The target was the archaeal small ribosomal subunit protein eS6, a component of the ribosome, and the binder was a nanobody (VHH) of 122 residues.

Target sequence: MVSFKLVIGSKDGKCVQKEVQEPEAKTLLGKKIGDMISGDHLGFAGYEFQITGGSDYCGFPMRKDIEGFSRKKILAVEAIGLRKKAKGVRTRKTICGNTIHPKISQVNLKITKEGKEPIVAPPKTEEKK

Starting nanobody: QVQLQESGGGLVQAGGSLRLSCAVSGSIRIALLMDWYRQAPGKQRELVASLFENDWTYYADSVKGRFTITRDNAKNTVYLQMNSLKPEDTAVYYCHAEYENEENPRDTDDYWGQGTQVTVSS

Modelled complex:
Amino acid sequence: MVSFKLVIGSKDGKCVQKEVQEPEAKTLLGKKIGDMISGDHLGFAGYEFQITGGSDYCGFPMRKDIEGFSRKKILAVEAIGLRKKAKGVRTRKTICGNTIHPKISQVNLKITKEGKEPIVAPPKTEEKK
Amino acid sequence: QVQLQESGGGLVQAGGSLRLSCAVSGSIRIALLMDWYRQAPGKQRELVASLFENDWTYYADSVKGRFTITRDNAKNTVYLQMNSLKPEDTAVYYCHAEYENEENPRDTDDYWGQGTQVTVSS
């Protein structure tokens, strides 16, 4: 059974998480980082989103520039937190490709068009009438 | 120790069909992922079709509706049925497999075949 955790970024910088399962989750299969998708099949009527990233079932991040479905190891330089002691350490990082497949666990989205109902619930305030 | 051997390539006229085979030896395990890639002269290798262990399939837009990837687990073989072939399908076709590493499941091992030539004449 295919399911994804959607991490949706709003314009104000807040994130909303929602899990989708079959059949809605199937609409994401085969989409790539950068693709625009309609929220209508995901339960977000009127919304449009752009896929910005994701991770597979082991937590390895998707990369836009990597085609295919396989995990790959890439060379990366990580900044270690002390500015006056920069260490240029090259490490191999495991990443996965740019396309959503059944073993992806998380899909990151940003809102590109607002729909009819809010998906980030406004904070409840105890306003006195 | 896992080895992939492609076969079934050849010369075919446009509109014709071929079936490629990828025989897997050296393991009885089911791969996480079996792919077909192709590379035309002077171009980068491109993904054509994929088959996941749960039988979900993916096809590049250029081949959707014409190509079908299937598997025969008893023969440990993956097939690519190619119909309605066009001259632009001319390439060396490569089989690719990805397995979970047996010692470290967070790692994977990738294997490639040597390739089989497909030539589609107009």

Residues are numbered sequentially along each chain, not by an antibody scheme. All structures, and every gain, loss or lack of change described here, were computational estimates rather than measurements.

The site consisted mostly of loops. In the starting model, target F69 lay against binder L33, L47, S50, F52, W56 and Y58. The nanobody's CDR2 loop also covered target L29, G30, H101 and P102, with binder E53 forming a salt bridge to target K103. CDR3 made a more polar set of contacts around target Y57, C58, F60, S70 and R71. Each step was built on, and compared with, the best design so far, called the reference.

## Step 1: N54->H

Binder N54, in CDR2, rested against target P102. Replacing it with histidine was predicted to weaken binding greatly. No reliable bound arrangement emerged, so new contacts could not be read. The imidazole ring may have been a poor substitute for a compact amide.

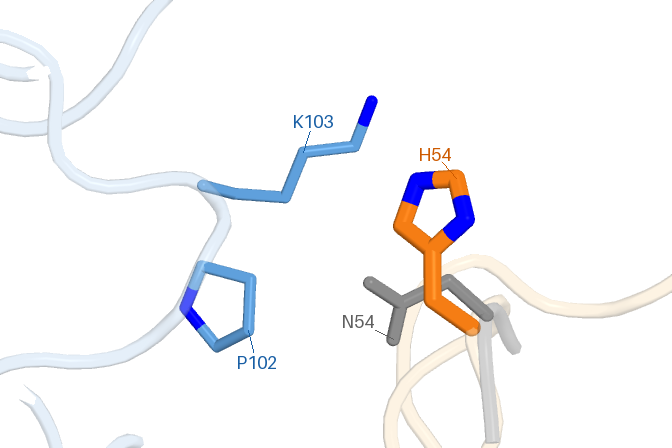
N54->H is shown near target P102 and K103, with the old side chain gray, the new one orange and target residues blue. Each close-up shows one of several predicted models, with close polar atoms joined by dashes; some don't hold up in repeat predictions, and the text doesn't count them.

## Step 2: L32->I and F52->Y

Binder L32, in CDR1, only grazed target Y57, while F52, in CDR2, packed against target F69, H101 and P102. Together, L32->I and F52->Y were computed to be strongly unfavorable, and the binder's placement became uncertain. A hydroxyl added to a closely packed ring could have been costly, but so could the branching of isoleucine near the backbone.

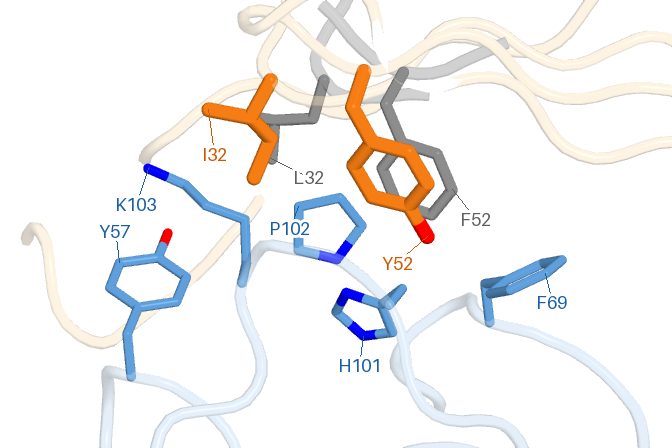
L32->I and F52->Y are shown with target Y57, F69, H101, P102 and K103.

## Step 3: F52->D

Aspartate took the place of the binder ring that contacted target F69, H101 and P102. The result was a large predicted loss, with no dependable model of the complex. A short, charged side chain probably could not supply the nonpolar surface that phenylalanine had offered.

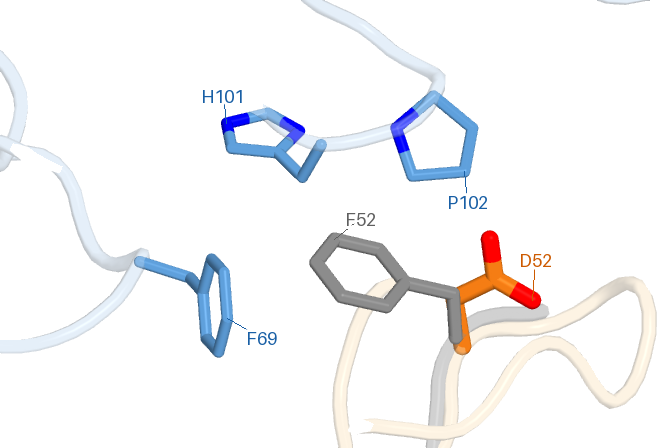
F52->D is overlaid on the reference pose beside target F69, H101 and P102.

## Step 4: Y58->M

Binder Y58, in CDR2, lay against target G30 and F69. With methionine there, the modelled interface deteriorated sharply and no convincing pose remained. Methionine is hydrophobic but flexible and lacks a flat face, so the position may have needed a ring.

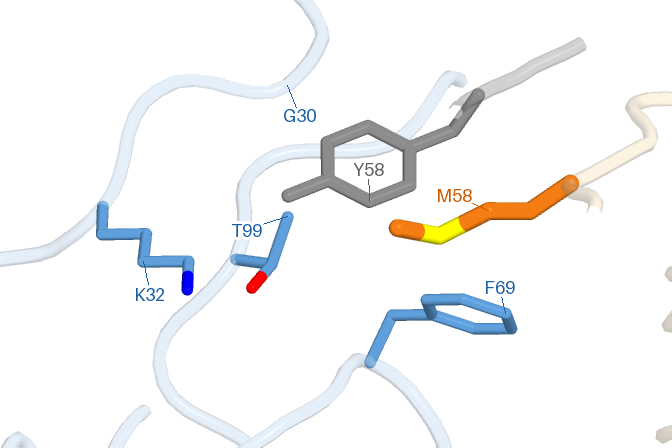
Y58->M is shown with target G30, K32, F69 and T99.

## Step 5: N54->Y and R106->Y

Binder N54 touched target P102. Binder R106, in CDR3, packed against target F60, hydrogen-bonded to the backbone of target C58, and used its own backbone to bond to target R71. With tyrosine at both positions, the nanobody was predicted to bind far more weakly and could not be placed reliably. Tyrosine cannot reproduce arginine's array of hydrogen-bond donors, though the replacement at 54 might have been enough alone.

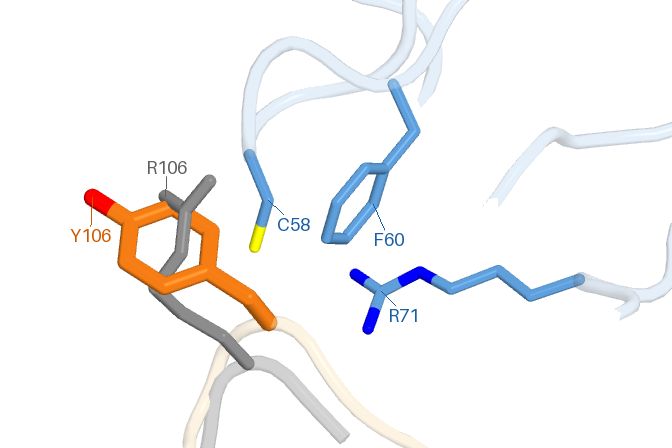
R106->Y is shown with target C58, F60 and R71.

## Step 6: F52->Y and Y58->R

This pair altered two of the binder rings around target F69: F52, which also met target H101 and P102, and Y58, which also met target G30. A large predicted loss followed, without a trustworthy pose. Both replacements made the cluster more polar, a plausible cause, but their effects could not be separated.

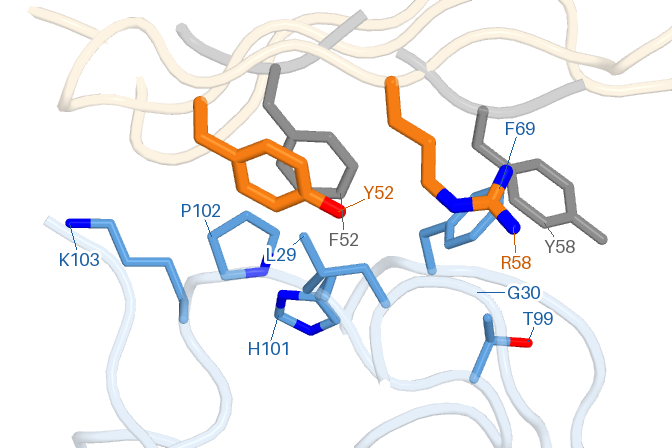
F52->Y and Y58->R are shown among target residues including G30, F69, H101 and P102.

## Step 7: Y58->W

Tryptophan replaced the binder tyrosine that packed against target G30 and F69. This was predicted to strengthen binding, and the variant became the reference. W58 kept the contact with F69 but not the one with G30. Its broad indole may have covered F69 better, consistent with the poor showing of the variants lacking a ring here.

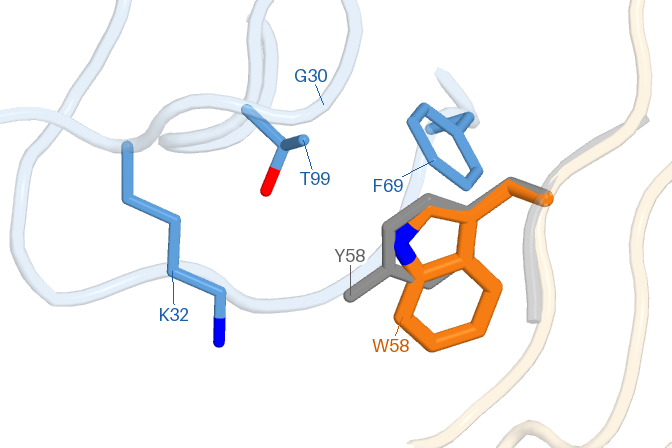
Y58->W is shown with target G30, K32, F69 and T99.

## Step 8: N54->P

On the reference now carrying W58, proline replaced binder N54, the neighbor of target P102. The change was computed to be highly unfavorable. P54 made no lasting target contact, and the salt bridge from binder E53 to target K103 disappeared. Binder L32 gained packing on target K103, and binder E100 on target Y57, without making up the loss. Proline restricts the backbone and may have reshaped the CDR2 turn.

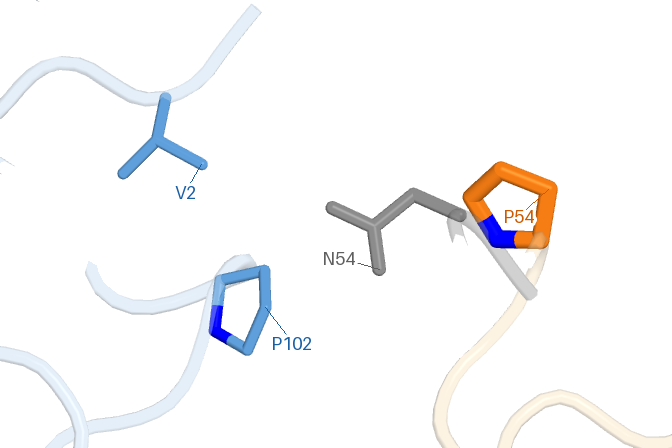
N54->P is shown with target V2 and P102.

## Step 9: N54->F

Phenylalanine was tried in place of the binder asparagine resting on target P102. Binding was predicted to weaken markedly, and the pose was unresolved. Aromatic rings often stack well on proline, but this position seemed to need something other than added nonpolar surface.

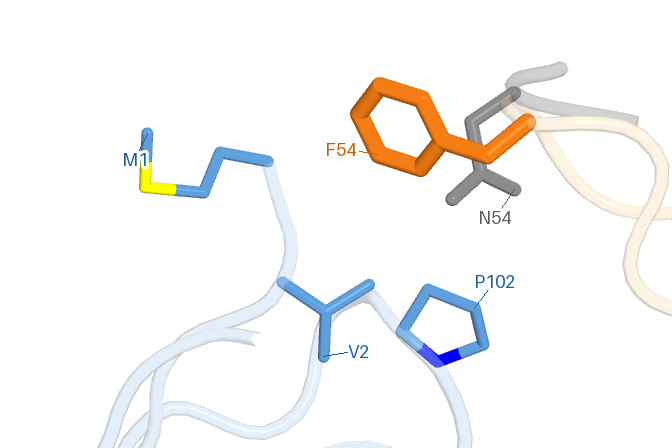
N54->F is shown with target M1, V2 and P102.

## Step 10: S50->I

Binder S50, a small CDR2 residue against target F69, became isoleucine. The modelled interface deteriorated severely, leaving no credible bound arrangement. A branched side chain may have crowded the space that F69 occupied.

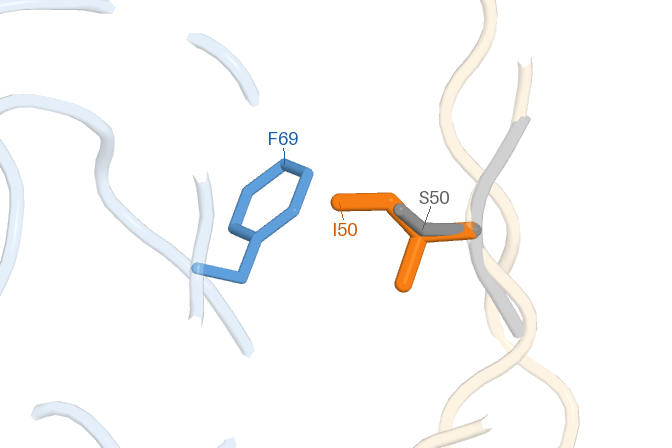
S50->I is overlaid on the reference pose beside target F69.

## Step 11: N54->G

Glycine removed the side chain with which binder N54 touched target P102. This brought a large predicted loss and an uncertain pose. Excess bulk therefore could not explain every loss at 54. Asparagine may have both fitted against P102 and steadied the turn.

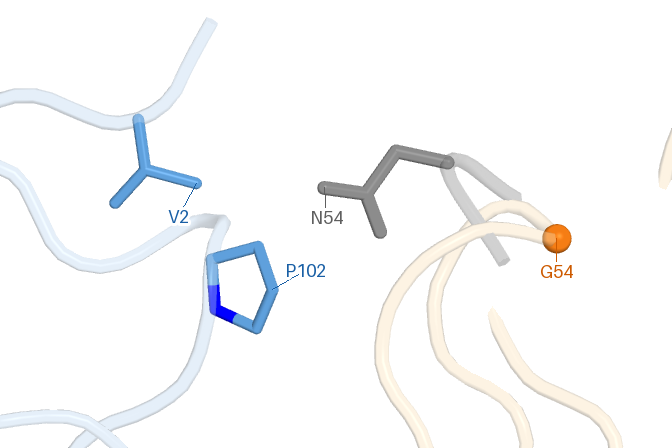
N54->G is overlaid on the reference pose near target V2 and P102.

## Step 12: N54->H

Histidine again replaced binder N54 next to target P102, this time with binder W58 present. The variant was predicted to bind much more weakly than the reference and had no reliable pose. The apparent preference for asparagine thus held with either ring at 58.

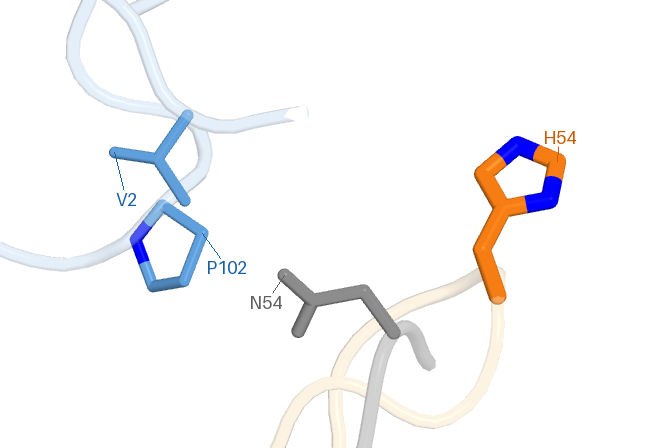
N54->H is shown with target V2 and P102.

## Step 13: F52->W

Binder F52, packed against target F69, H101 and P102, was enlarged to tryptophan. The replacement was computed to be very unfavorable. W52 kept all three partners and reached target K103, but binder L33 lost its packing on target F69 and S70. The larger ring probably shifted the fit at its neighbor's expense.

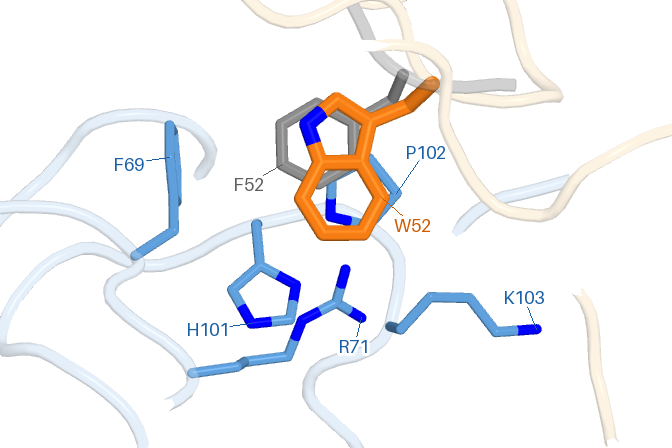
F52->W is shown with target F69, R71, H101, P102 and K103.

## Step 14: L33->N

Binder L33, in CDR1, packed against target F69 and S70. Asparagine in its place was predicted to weaken binding substantially. N33 held no persistent contact with the target. Although close to leucine in size, its polar amide was probably a poor partner for the F69 ring.

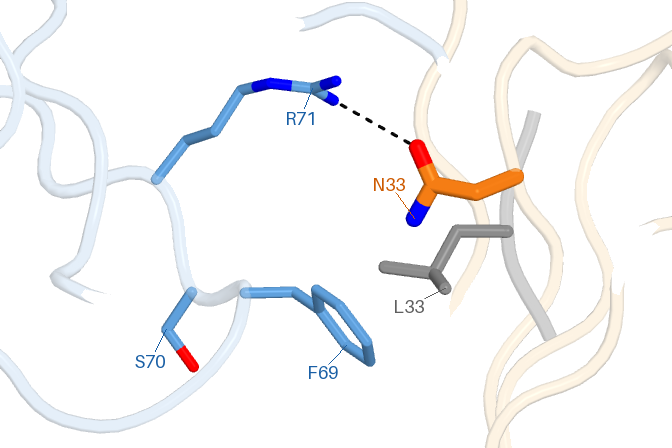
L33->N is shown with target F69, S70 and R71.

## Step 15: L32->M and D110->P

Binder L32 only brushed target Y57 and K103, and binder D110, in CDR3, scarcely reached target S70. With L32->M and D110->P, the modelled interface improved, and both were carried forward. M32 packed against target K103, while P110 made no stable target contact. Methionine's reach or a stiffer CDR3 could have helped, but neither replacement was tested alone.

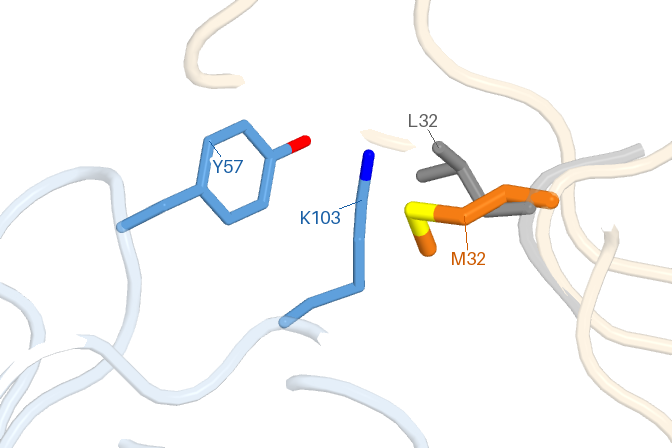
L32->M is shown with target Y57 and K103.

## Step 16: T108->Y

Binder T108, in CDR3, lay against target R71 and was changed to tyrosine. The predicted loss was large. Y108 still packed on R71, but binder L33 lost contact with target F69. As in step 13, a larger side chain may have disturbed the packing elsewhere.

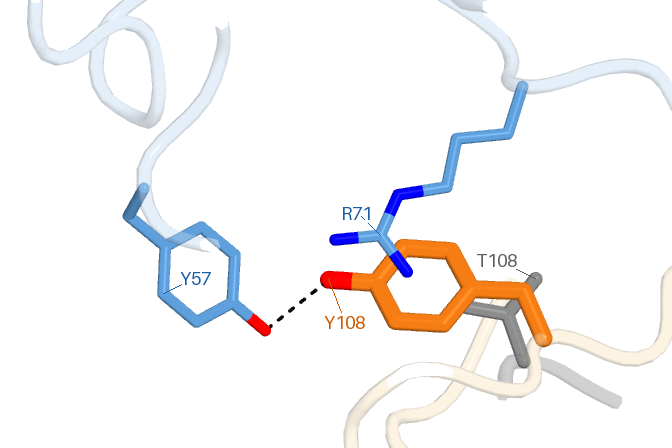
T108->Y is shown with target Y57 and R71.

## Step 17: L33->F

Phenylalanine replaced binder L33, which in the current reference packed against target F69. This gave a predicted gain and a new reference. F33 kept the F69 contact, although binder M32 and E53 both lost their contacts with target K103. The contacts alone did not explain the gain. Closer ring-to-ring packing was a possibility, in keeping with the loss seen for polar asparagine.

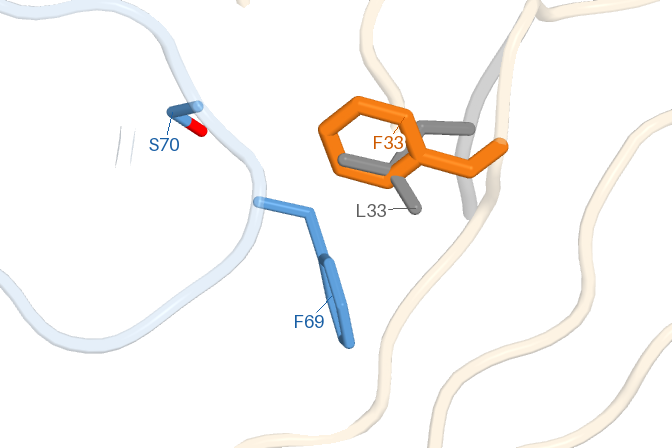
L33->F is shown with target F69 and S70.

## The resulting design

The best design came from step 17 and carried L32->M, L33->F, Y58->W and D110->P. It was predicted to bind far more tightly than the starting nanobody, with a confidently modelled interface.

Final nanobody: QVQLQESGGGLVQAGGSLRLSCAVSGSIRIAMFMDWYRQAPGKQRELVASLFENDWTWYADSVKGRFTITRDNAKNTVYLQMNSLKPEDTAVYYCHAEYENEENPRDTDPYWGQGTQVTVSS

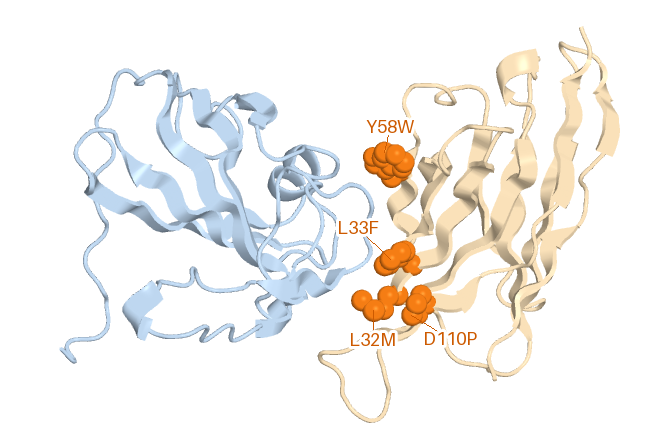
The whole final complex is shown with the target pale blue, the binder pale orange and the side chains that differ from the start as orange spheres.

## What the predictions favored

The predictions favored a close, largely aromatic enclosure of target F69, formed by binder F33, L47, F52, W56 and W58, with small S50 alongside. Binder F52 and W56 also covered target H101 and P102. Larger rings helped at 33 and 58, whereas 52 did best with phenylalanine and 54 with asparagine.

Beside this core, binder M32 ended up against target Y57, and CDR3 supplied polar partners. Binder E98 hydrogen-bonded to target S70, E100 to target Y57, and R106 to target C58 and R71, while binder D107 formed a salt bridge with target K73. None of these bonds was tested in isolation. The salt bridge to target K103 appeared dispensable.

The predictions argued against a polar amide at binder position 33, a charge or extra bulk at 52, a side chain without a ring at 58, added bulk at 50 or 108, and every replacement tried at 54.